Shaping a minibinder against a Hymenobacter nucleotidyltransferase family protein

Our starting design is an 82-residue minibinder that rests its second and third helices against a largely helical patch of the target, a nucleotidyltransferase family protein from Hymenobacter. No binding measurements enter this account: every structure and every outcome is a computed prediction.

The target sequence, which may be one domain of the protein, is: MSPEHEQLYRRTLHALVEAGLEFCVIGSLALRWQCPTLAHWPAHDCDLLVPFDVAQLNRLVQLLQATGWELTLWQKPVPVPLTEAQLRGKYYLRARWQGAILDLSYENAFMRWEEFAPERHWQAGLPLASVPHLLYQCIRRNTPADREILRLCQAAGEASS

The starting binder sequence is: EEEEEEEEEEEDFDLKDYIDKALDLLDKIAKTFGIGTSPFFKRIEEKLRKYRKRGSDDVDDDEVEEVKAQYALLKLVAKMLR

A model of the two together, with the target as the first chain:
């Protein structure tokens, strides 16, 4: 991840917090920001978990578009305003800017907003999903990248004992 | 038919032993690191105790995999928090 993209993500996320929008950062970026062992993890995208709330999703789209992000819903330009019928079954919105990717996951069977939100860890003014939630997702999803993250965390734990 | 089910048949699988080990880790994590009020860990504890009461014959393969994933998580969390 370039320093320019990381700075862009942080500025964008602070703008969302200032607007009173609900989210938490998930995925490898949230782990990278919380776990020293993963400080050099090559995170490329910023992933957010957001509530499935049509009014809030429309506010998110409006703010992101106003700041220069190009948004898609399932590979097509995002409709404005969004309706529940358009959102159902599509899982996430994708925002792009100069190669940066910001995903807004609003529909995920394994990561429910109501379970993640109360345990958000606020770091430098940004709400991050808790490390246990994130690691559990890595264990369950078990992609090659997830396995490498788990391996690195395991190795760090063994070194400290 | 000698198809391996979703479970590993190489050794005597003891679901209650896995659950007891997971509950011991959960208790250690809560006492050592002060996370005993976490709804996430409390829900894990509730599920583990529910499965333990049910007995091995009444727990399906998806629930067994959930127990294994929870045990793996708790082991990793305990190591990282030290």
């Amino acid at each position: 991840m370039s320093p320019e993209h990381e700075q862009l993500y942080r500025r964008t996320l602070h703008a969302l917090v200032e607007a009173g929008l609900e989210f938490c950062v998930i995925g490898s970026l949230a782990l990278r920001w919380q776990c020293p062992t993963l400080a050099h993890w090559p995170a490329h995208d910023c992933d957010l978990l957001v509530p499935f709330d049509v009014a809030q999703l429309n506010r998110l789209v409006q703010l992101l578009q106003a700041t220069g992000w190009e948004l898609t819903l399932w590979q097509k330009p995002v409709p404005v305003p969004l309706t529940e019928a358009q959102l159902r079954g599509k899982y996430y919105l994708r925002a792009r800017w100069q190669g940066a990717i910001l995903d807004l996951s609003y529909e995920n069977a394994f990561m429910r907003w109501e379970e993640f939100a109360p345990e958000r860890h606020w770091q430098a003014g940004l709400p991050l999903a808790s490390v246990p939630h994130l690691l559990y997702q890595c264990i369950r999803r078990n992609t090659p990248a997830d396995r490498e993250i788990l391996r690195l965390c395991q190795a760090a734990g063994e070194a400290s004992s | 038919e000698e198809e391996e089910e979703e479970e590993e048949e190489e050794e005597d699988f003891d679901l209650k032993d896995y659950i007891d080990k997971a509950l011991d880790l959960l208790d250690k994590i809560a006492k050592t690191f002060g996370i005993g009020t976490s709804p996430f860990f409390k829900r894990i504890e509730e599920k583990l105790r529910k499965y333990r009461k049910r007995g091995s014959d009444d727990v399906d393969d998806d629930e067994v995999e959930e127990v294994k994933a929870q045990y793996a998580l708790l082991k990793l969390v305990a190591k990282m928090l030290r």

At the beginning of the binder's second helix, Phe40 lies against the target's Pro132, His133 and Tyr136, while its backbone makes a hydrogen bond to the target's Glu119. The binder's Ser38 also hydrogen bonds to that glutamate, and Pro39 rests on it. Nearby, binder residues Phe41 and Arg43 meet the target's Pro132 and Glu115, respectively.

The third helix covers a more hydrophobic stretch. Its Ala69 and Gln70 touch the target's Tyr136, its Ala72 touches Ile139, and its Leu73 spans Leu135, Tyr136 and Ile139. Further along, the binder's Leu76 and Met80 both sit against the target's Leu135 and Cys153, with Leu76 also reaching Gln154. The binder's Lys79 forms a salt bridge with the target's Glu158. Each variant is made from the best design so far and compared with it, and mutations always refer to the binder.

We begin with F40M/L73F/L76F, and computed binding goes down. Met40 keeps the contacts of the phenylalanine it replaces, but the third helix fits differently. Phe73 leaves the target's Ile139 for Pro132, and Phe76 trades Leu135, Cys153 and Gln154 for Ile139 and Leu150. Elsewhere, the binder's Phe41 loses Pro132, Met80 loses Leu135, and the Lys79 salt bridge opens. The bulky new rings may be displacing the helix, although we cannot assign the loss to any single mutation.

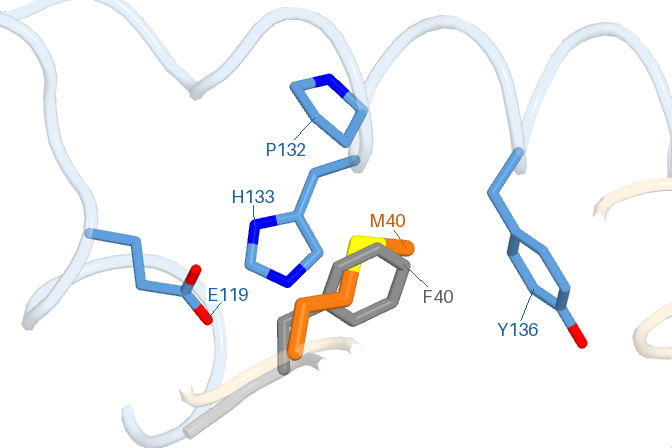
F40M is shown beside the target's Glu119, Pro132, His133 and Tyr136, with the old side chain in gray, the new one in orange and target residues in blue. Each close-up shows one of several predicted models, with close polar atoms joined by dashes; the text counts only contacts that most of the models share.

With F40A/R43F/L76V, computed binding drops sharply. The prediction no longer settles on a reliable placement of the binder, so there are no new contacts to read. Chemically, alanine removes the ring that covered the target's Pro132, His133 and Tyr136, phenylalanine removes a positive charge beside Glu115, and valine shortens the reach toward Leu135 and Cys153. Any of these could contribute, and we stay with the starting design.

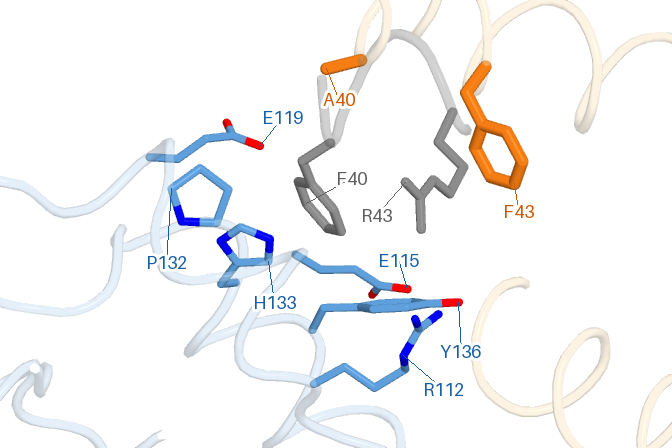
F40A and R43F are laid onto the earlier design's pose, near the target's Arg112, Glu115, Glu119, Pro132, His133 and Tyr136.

Next comes K79E, which leaves computed binding about the same. This third-helix mutation replaces the salt bridge to the target's Glu158 with a negative charge close to that same glutamate. We might expect a penalty, but long side chains at the edge of an interface can move, and water screens their charges. The pairing appears to contribute little, and we keep the lysine.

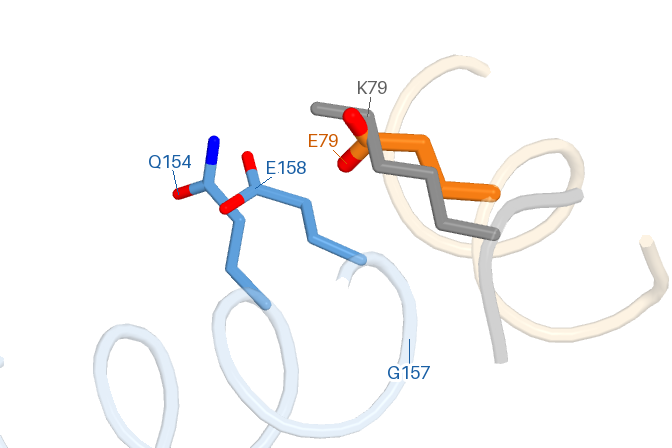
K79E is shown with the target's Gln154, Gly157 and Glu158.

For A72L, computed binding goes up. Both the old alanine and the new leucine touch the target's Ile139 from the third helix, so the partner is unchanged. Leucine offers more nonpolar surface than a lone methyl group, which plausibly lets it cover the isoleucine more fully. This variant becomes the best design so far.

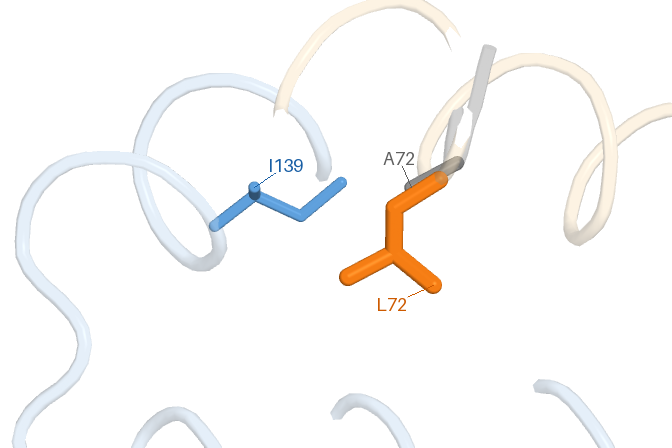
A72L is shown next to the target's Ile139.

On that background we make V77L, and computed binding rises. Val77, also in the third helix, has no consistent contact with the target, whereas the longer leucine reaches Pro132. A proline ring is a good nonpolar surface to lean against, and this one already meets the binder's Phe40 and Phe41. The gain probably comes from extending that hydrophobic cluster, though leucine also suits a helix better than valine does. We carry Leu77 forward along with Leu72.

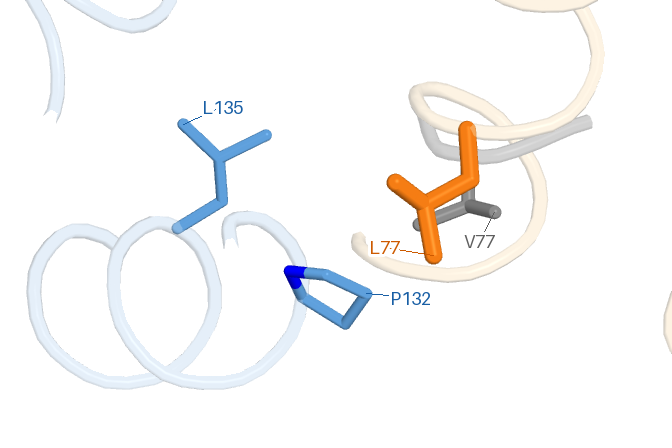
V77L is shown with the target's Pro132 and Leu135.

The E3F variant brings no real change in computed binding. Position 3 belongs to the acidic loop at the binder's amino terminus, and neither glutamate nor phenylalanine makes lasting contact with the target from there. An aromatic ring has little to offer without a surface to rest on, and the mutation is set aside.

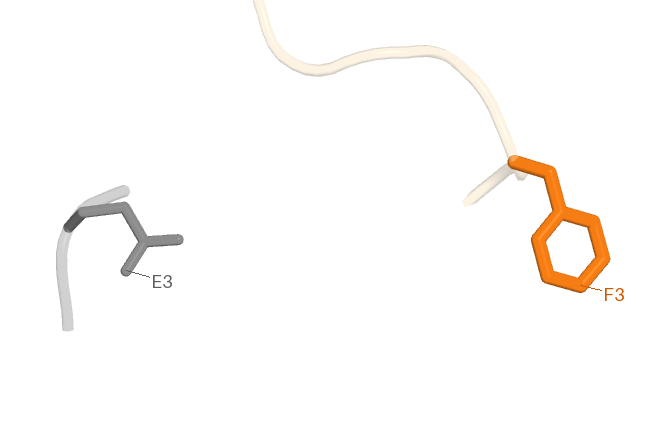
E3F is shown with the old binder laid onto the new pose and no target residue close enough to be drawn.

When we try R43K, computed binding holds roughly level. In the best design so far, Arg43 on the second helix only grazes the target's Glu115, while lysine forms a salt bridge with it. That looks like an improvement, but an exposed ion pair must compete with water for both partners, which may cancel its benefit. As at position 79, a salt bridge makes little difference, and arginine stays.

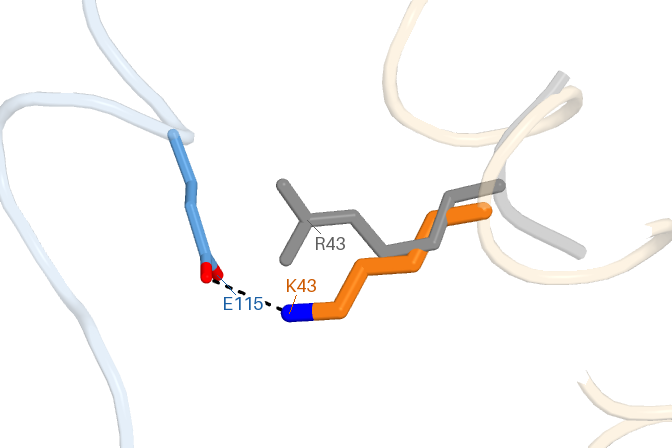
R43K is shown beside the target's Glu115.

With R82Q, computed binding is essentially unchanged. The binder's last residue lies in a loop, where arginine just brushes the target's Ser161. Glutamine skims Gly157, Ser160 and Ser161, at the very end of the target sequence. Such light contacts between chain ends probably provide little hold, and we do not keep the mutation.

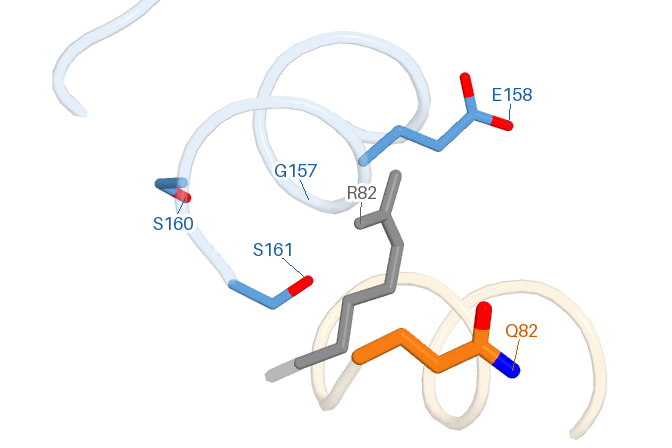
R82Q is shown with the target's Gly157, Glu158, Ser160 and Ser161.

Now consider F40I, for which computed binding falls a long way. Phenylalanine lies across the target's Pro132, His133 and Tyr136, but with isoleucine no dependable bound arrangement emerges. Both residues are hydrophobic, so that property alone is evidently insufficient. Isoleucine is shorter and branches next to the backbone, and it probably cannot reproduce the broad, flat face of the ring. Phe40 remains.

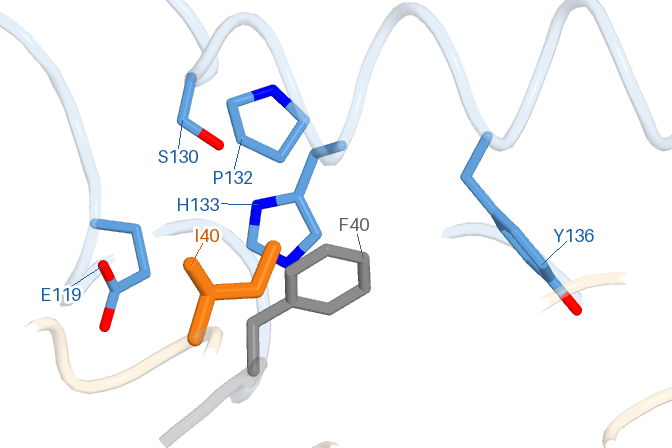
F40I is shown with the target's Glu119, Ser130, Pro132, His133 and Tyr136.

Taking L76F by itself, we see computed binding go down steeply. The new ring keeps the leucine's contacts with the target's Leu135, Cys153 and Gln154, and adds Leu150. Its neighbors fare less well: the binder's Met80 loses both Leu135 and Cys153, and Lys79 loses Glu158. The likely reading is that the ring props the end of the third helix away from the target. Since K79E gives up the salt bridge harmlessly, the lost methionine packing is the stronger suspect. We keep Leu76.

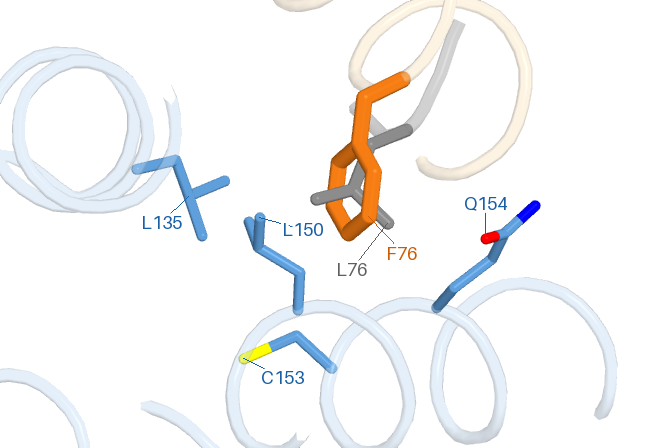
L76F is shown among the target's Leu135, Leu150, Cys153 and Gln154.

The mutation F40Y sends computed binding far down. Tyrosine preserves the backbone hydrogen bond and still meets the target's Pro132 and His133, but its packing shifts from Tyr136 to Glu119. Around it, the binder's Pro39 loses Glu119 and Gln70 loses Tyr136, while Leu73 picks up Pro132 and Ala69 regains a contact with Tyr136 that had lapsed. The only chemical addition is a hydroxyl group, so the site may lack room or a suitable partner for that polar tip. The variant is dropped.

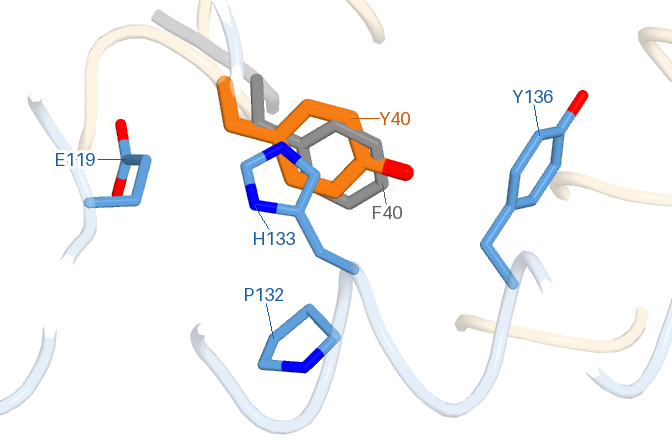
F40Y is shown with the target's Glu119, Pro132, His133 and Tyr136.

Under F40L, computed binding declines. Leucine retains the backbone hydrogen bond to the target's Glu119 and touches Pro132, His133 and Tyr136, just as phenylalanine does, so the contacts alone do not explain the loss. It is milder than with isoleucine or tyrosine, perhaps because leucine fits the site but lacks a flat aromatic face to set against these ring-shaped partners. We hold on to phenylalanine.

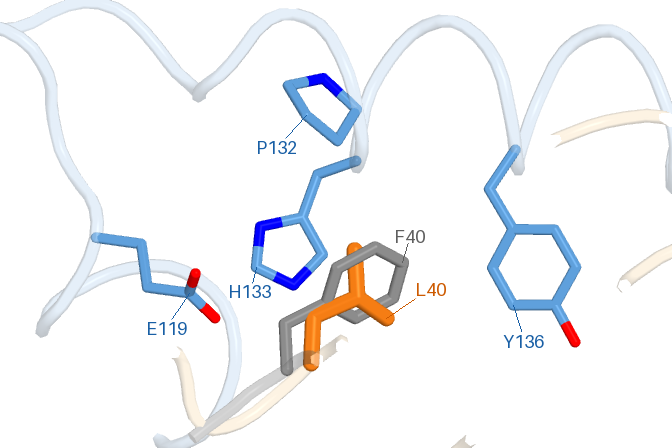
F40L is shown against the target's Glu119, Pro132, His133 and Tyr136.

For F40R, the result is a large fall in computed binding. The ring contacts are gone, and the binder finds no trustworthy position on the target. Although the target's Glu115 and Glu119 are nearby, the phenylalanine itself sits against Pro132, His133 and Tyr136. A flexible, charged arginine is presumably a poor match for that surface, and the best design so far is unchanged.

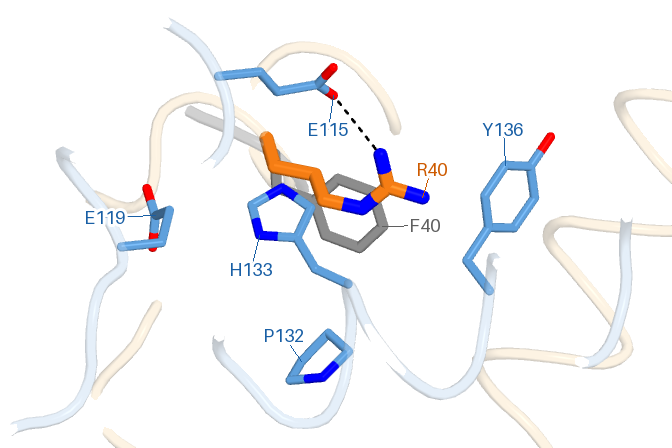
F40R is shown with the target's Glu115, Glu119, Pro132, His133 and Tyr136.

We then combine E4D/Q70M/L72T, and computed binding goes up. Position 4, in the terminal loop, makes no regular contact before or after. On the third helix, methionine takes over glutamine's contact with the target's Tyr136, offering a nonpolar, sulfur-containing side chain of a kind that often sits well on aromatic rings. Leu72 by now only grazes the target's Ile139, whereas threonine settles against it, and the binder's Ala69 comes back onto Tyr136.

A closer fit along this part of the helix is a reasonable explanation, but none of these mutations is tested alone, so none can take the credit. Position 72 does seem able to accommodate something smaller and more polar than leucine. All three mutations are carried forward.

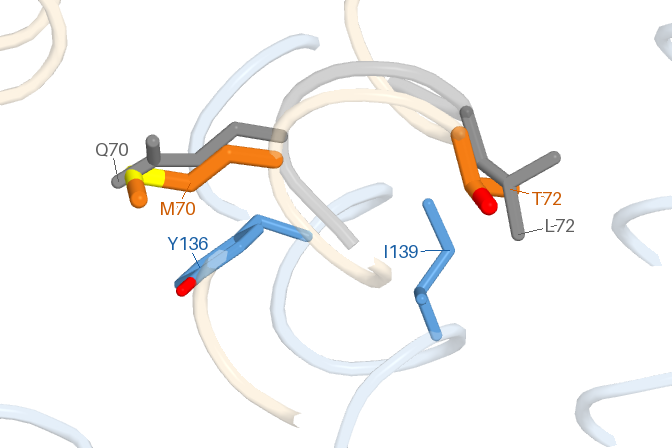
Q70M and L72T are shown with the target's Tyr136 and Ile139.

With L26V/D62E/K75R, computed binding stays about where it is. Position 26 is in the first helix, and positions 62 and 75 are in the third. None engages the target consistently, before or after, and each swap preserves the residue's general chemistry. These mutations are not retained.

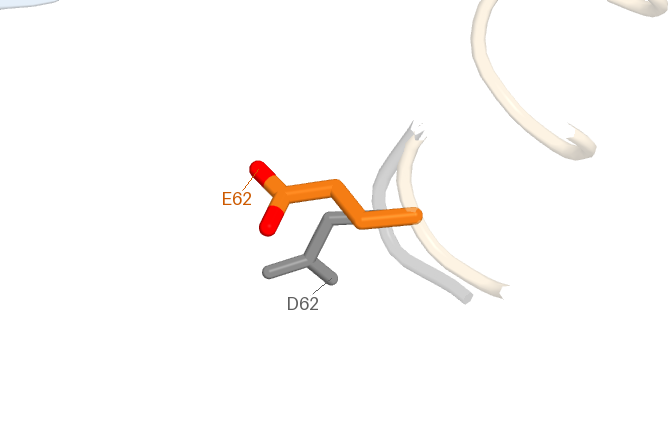
D62E is shown with no target residue near enough to be drawn.

The best design overall is therefore the E4D/Q70M/L72T variant, which also carries Leu77. Relative to the start it is E4D/Q70M/A72T/V77L. Its computed binding is much higher than that of the starting design, and its interface is predicted with confidence.

The final sequence is: EEEDEEEEEEEDFDLKDYIDKALDLLDKIAKTFGIGTSPFFKRIEEKLRKYRKRGSDDVDDDEVEEVKAMYTLLKLLAKMLR

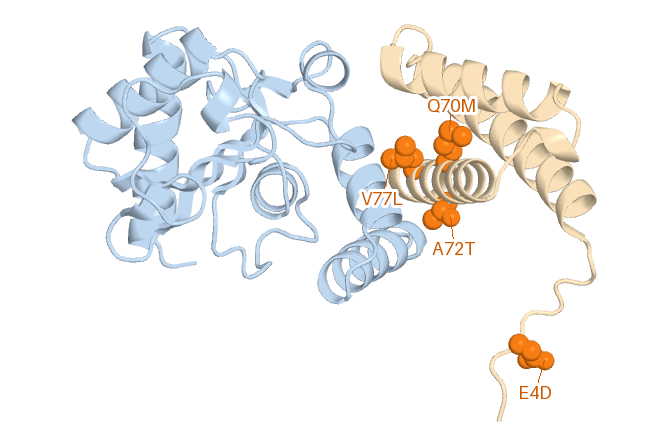
The whole final complex is shown with the target in pale blue, the binder in pale orange and the side chains that differ from the start as orange spheres.

So what does this target want from a binder? The predictions favor phenylalanine at binder position 40, lying across the target's Pro132, His133 and Tyr136, with its backbone and Ser38 hydrogen bonded to Glu119. Along the third helix, they favor moderately sized nonpolar side chains: Leu77 reaching Pro132, Leu73 spanning Leu135, Tyr136 and Ile139, and Leu76 and Met80 covering Leu135 and Cys153. At position 72, facing Ile139, leucine is preferred to alanine, and threonine does well in a combination that also places Met70 on Tyr136.

The predictions argue against leucine, isoleucine, tyrosine or arginine at position 40, and against a bulky ring at position 76, where added contact comes at the neighbors' expense. They offer little reward for adjusting peripheral salt bridges or the ends of the chain. What they favor is a close, largely nonpolar fit along the target helix that runs from Pro132 to Ile139, with the packing against Cys153 left intact.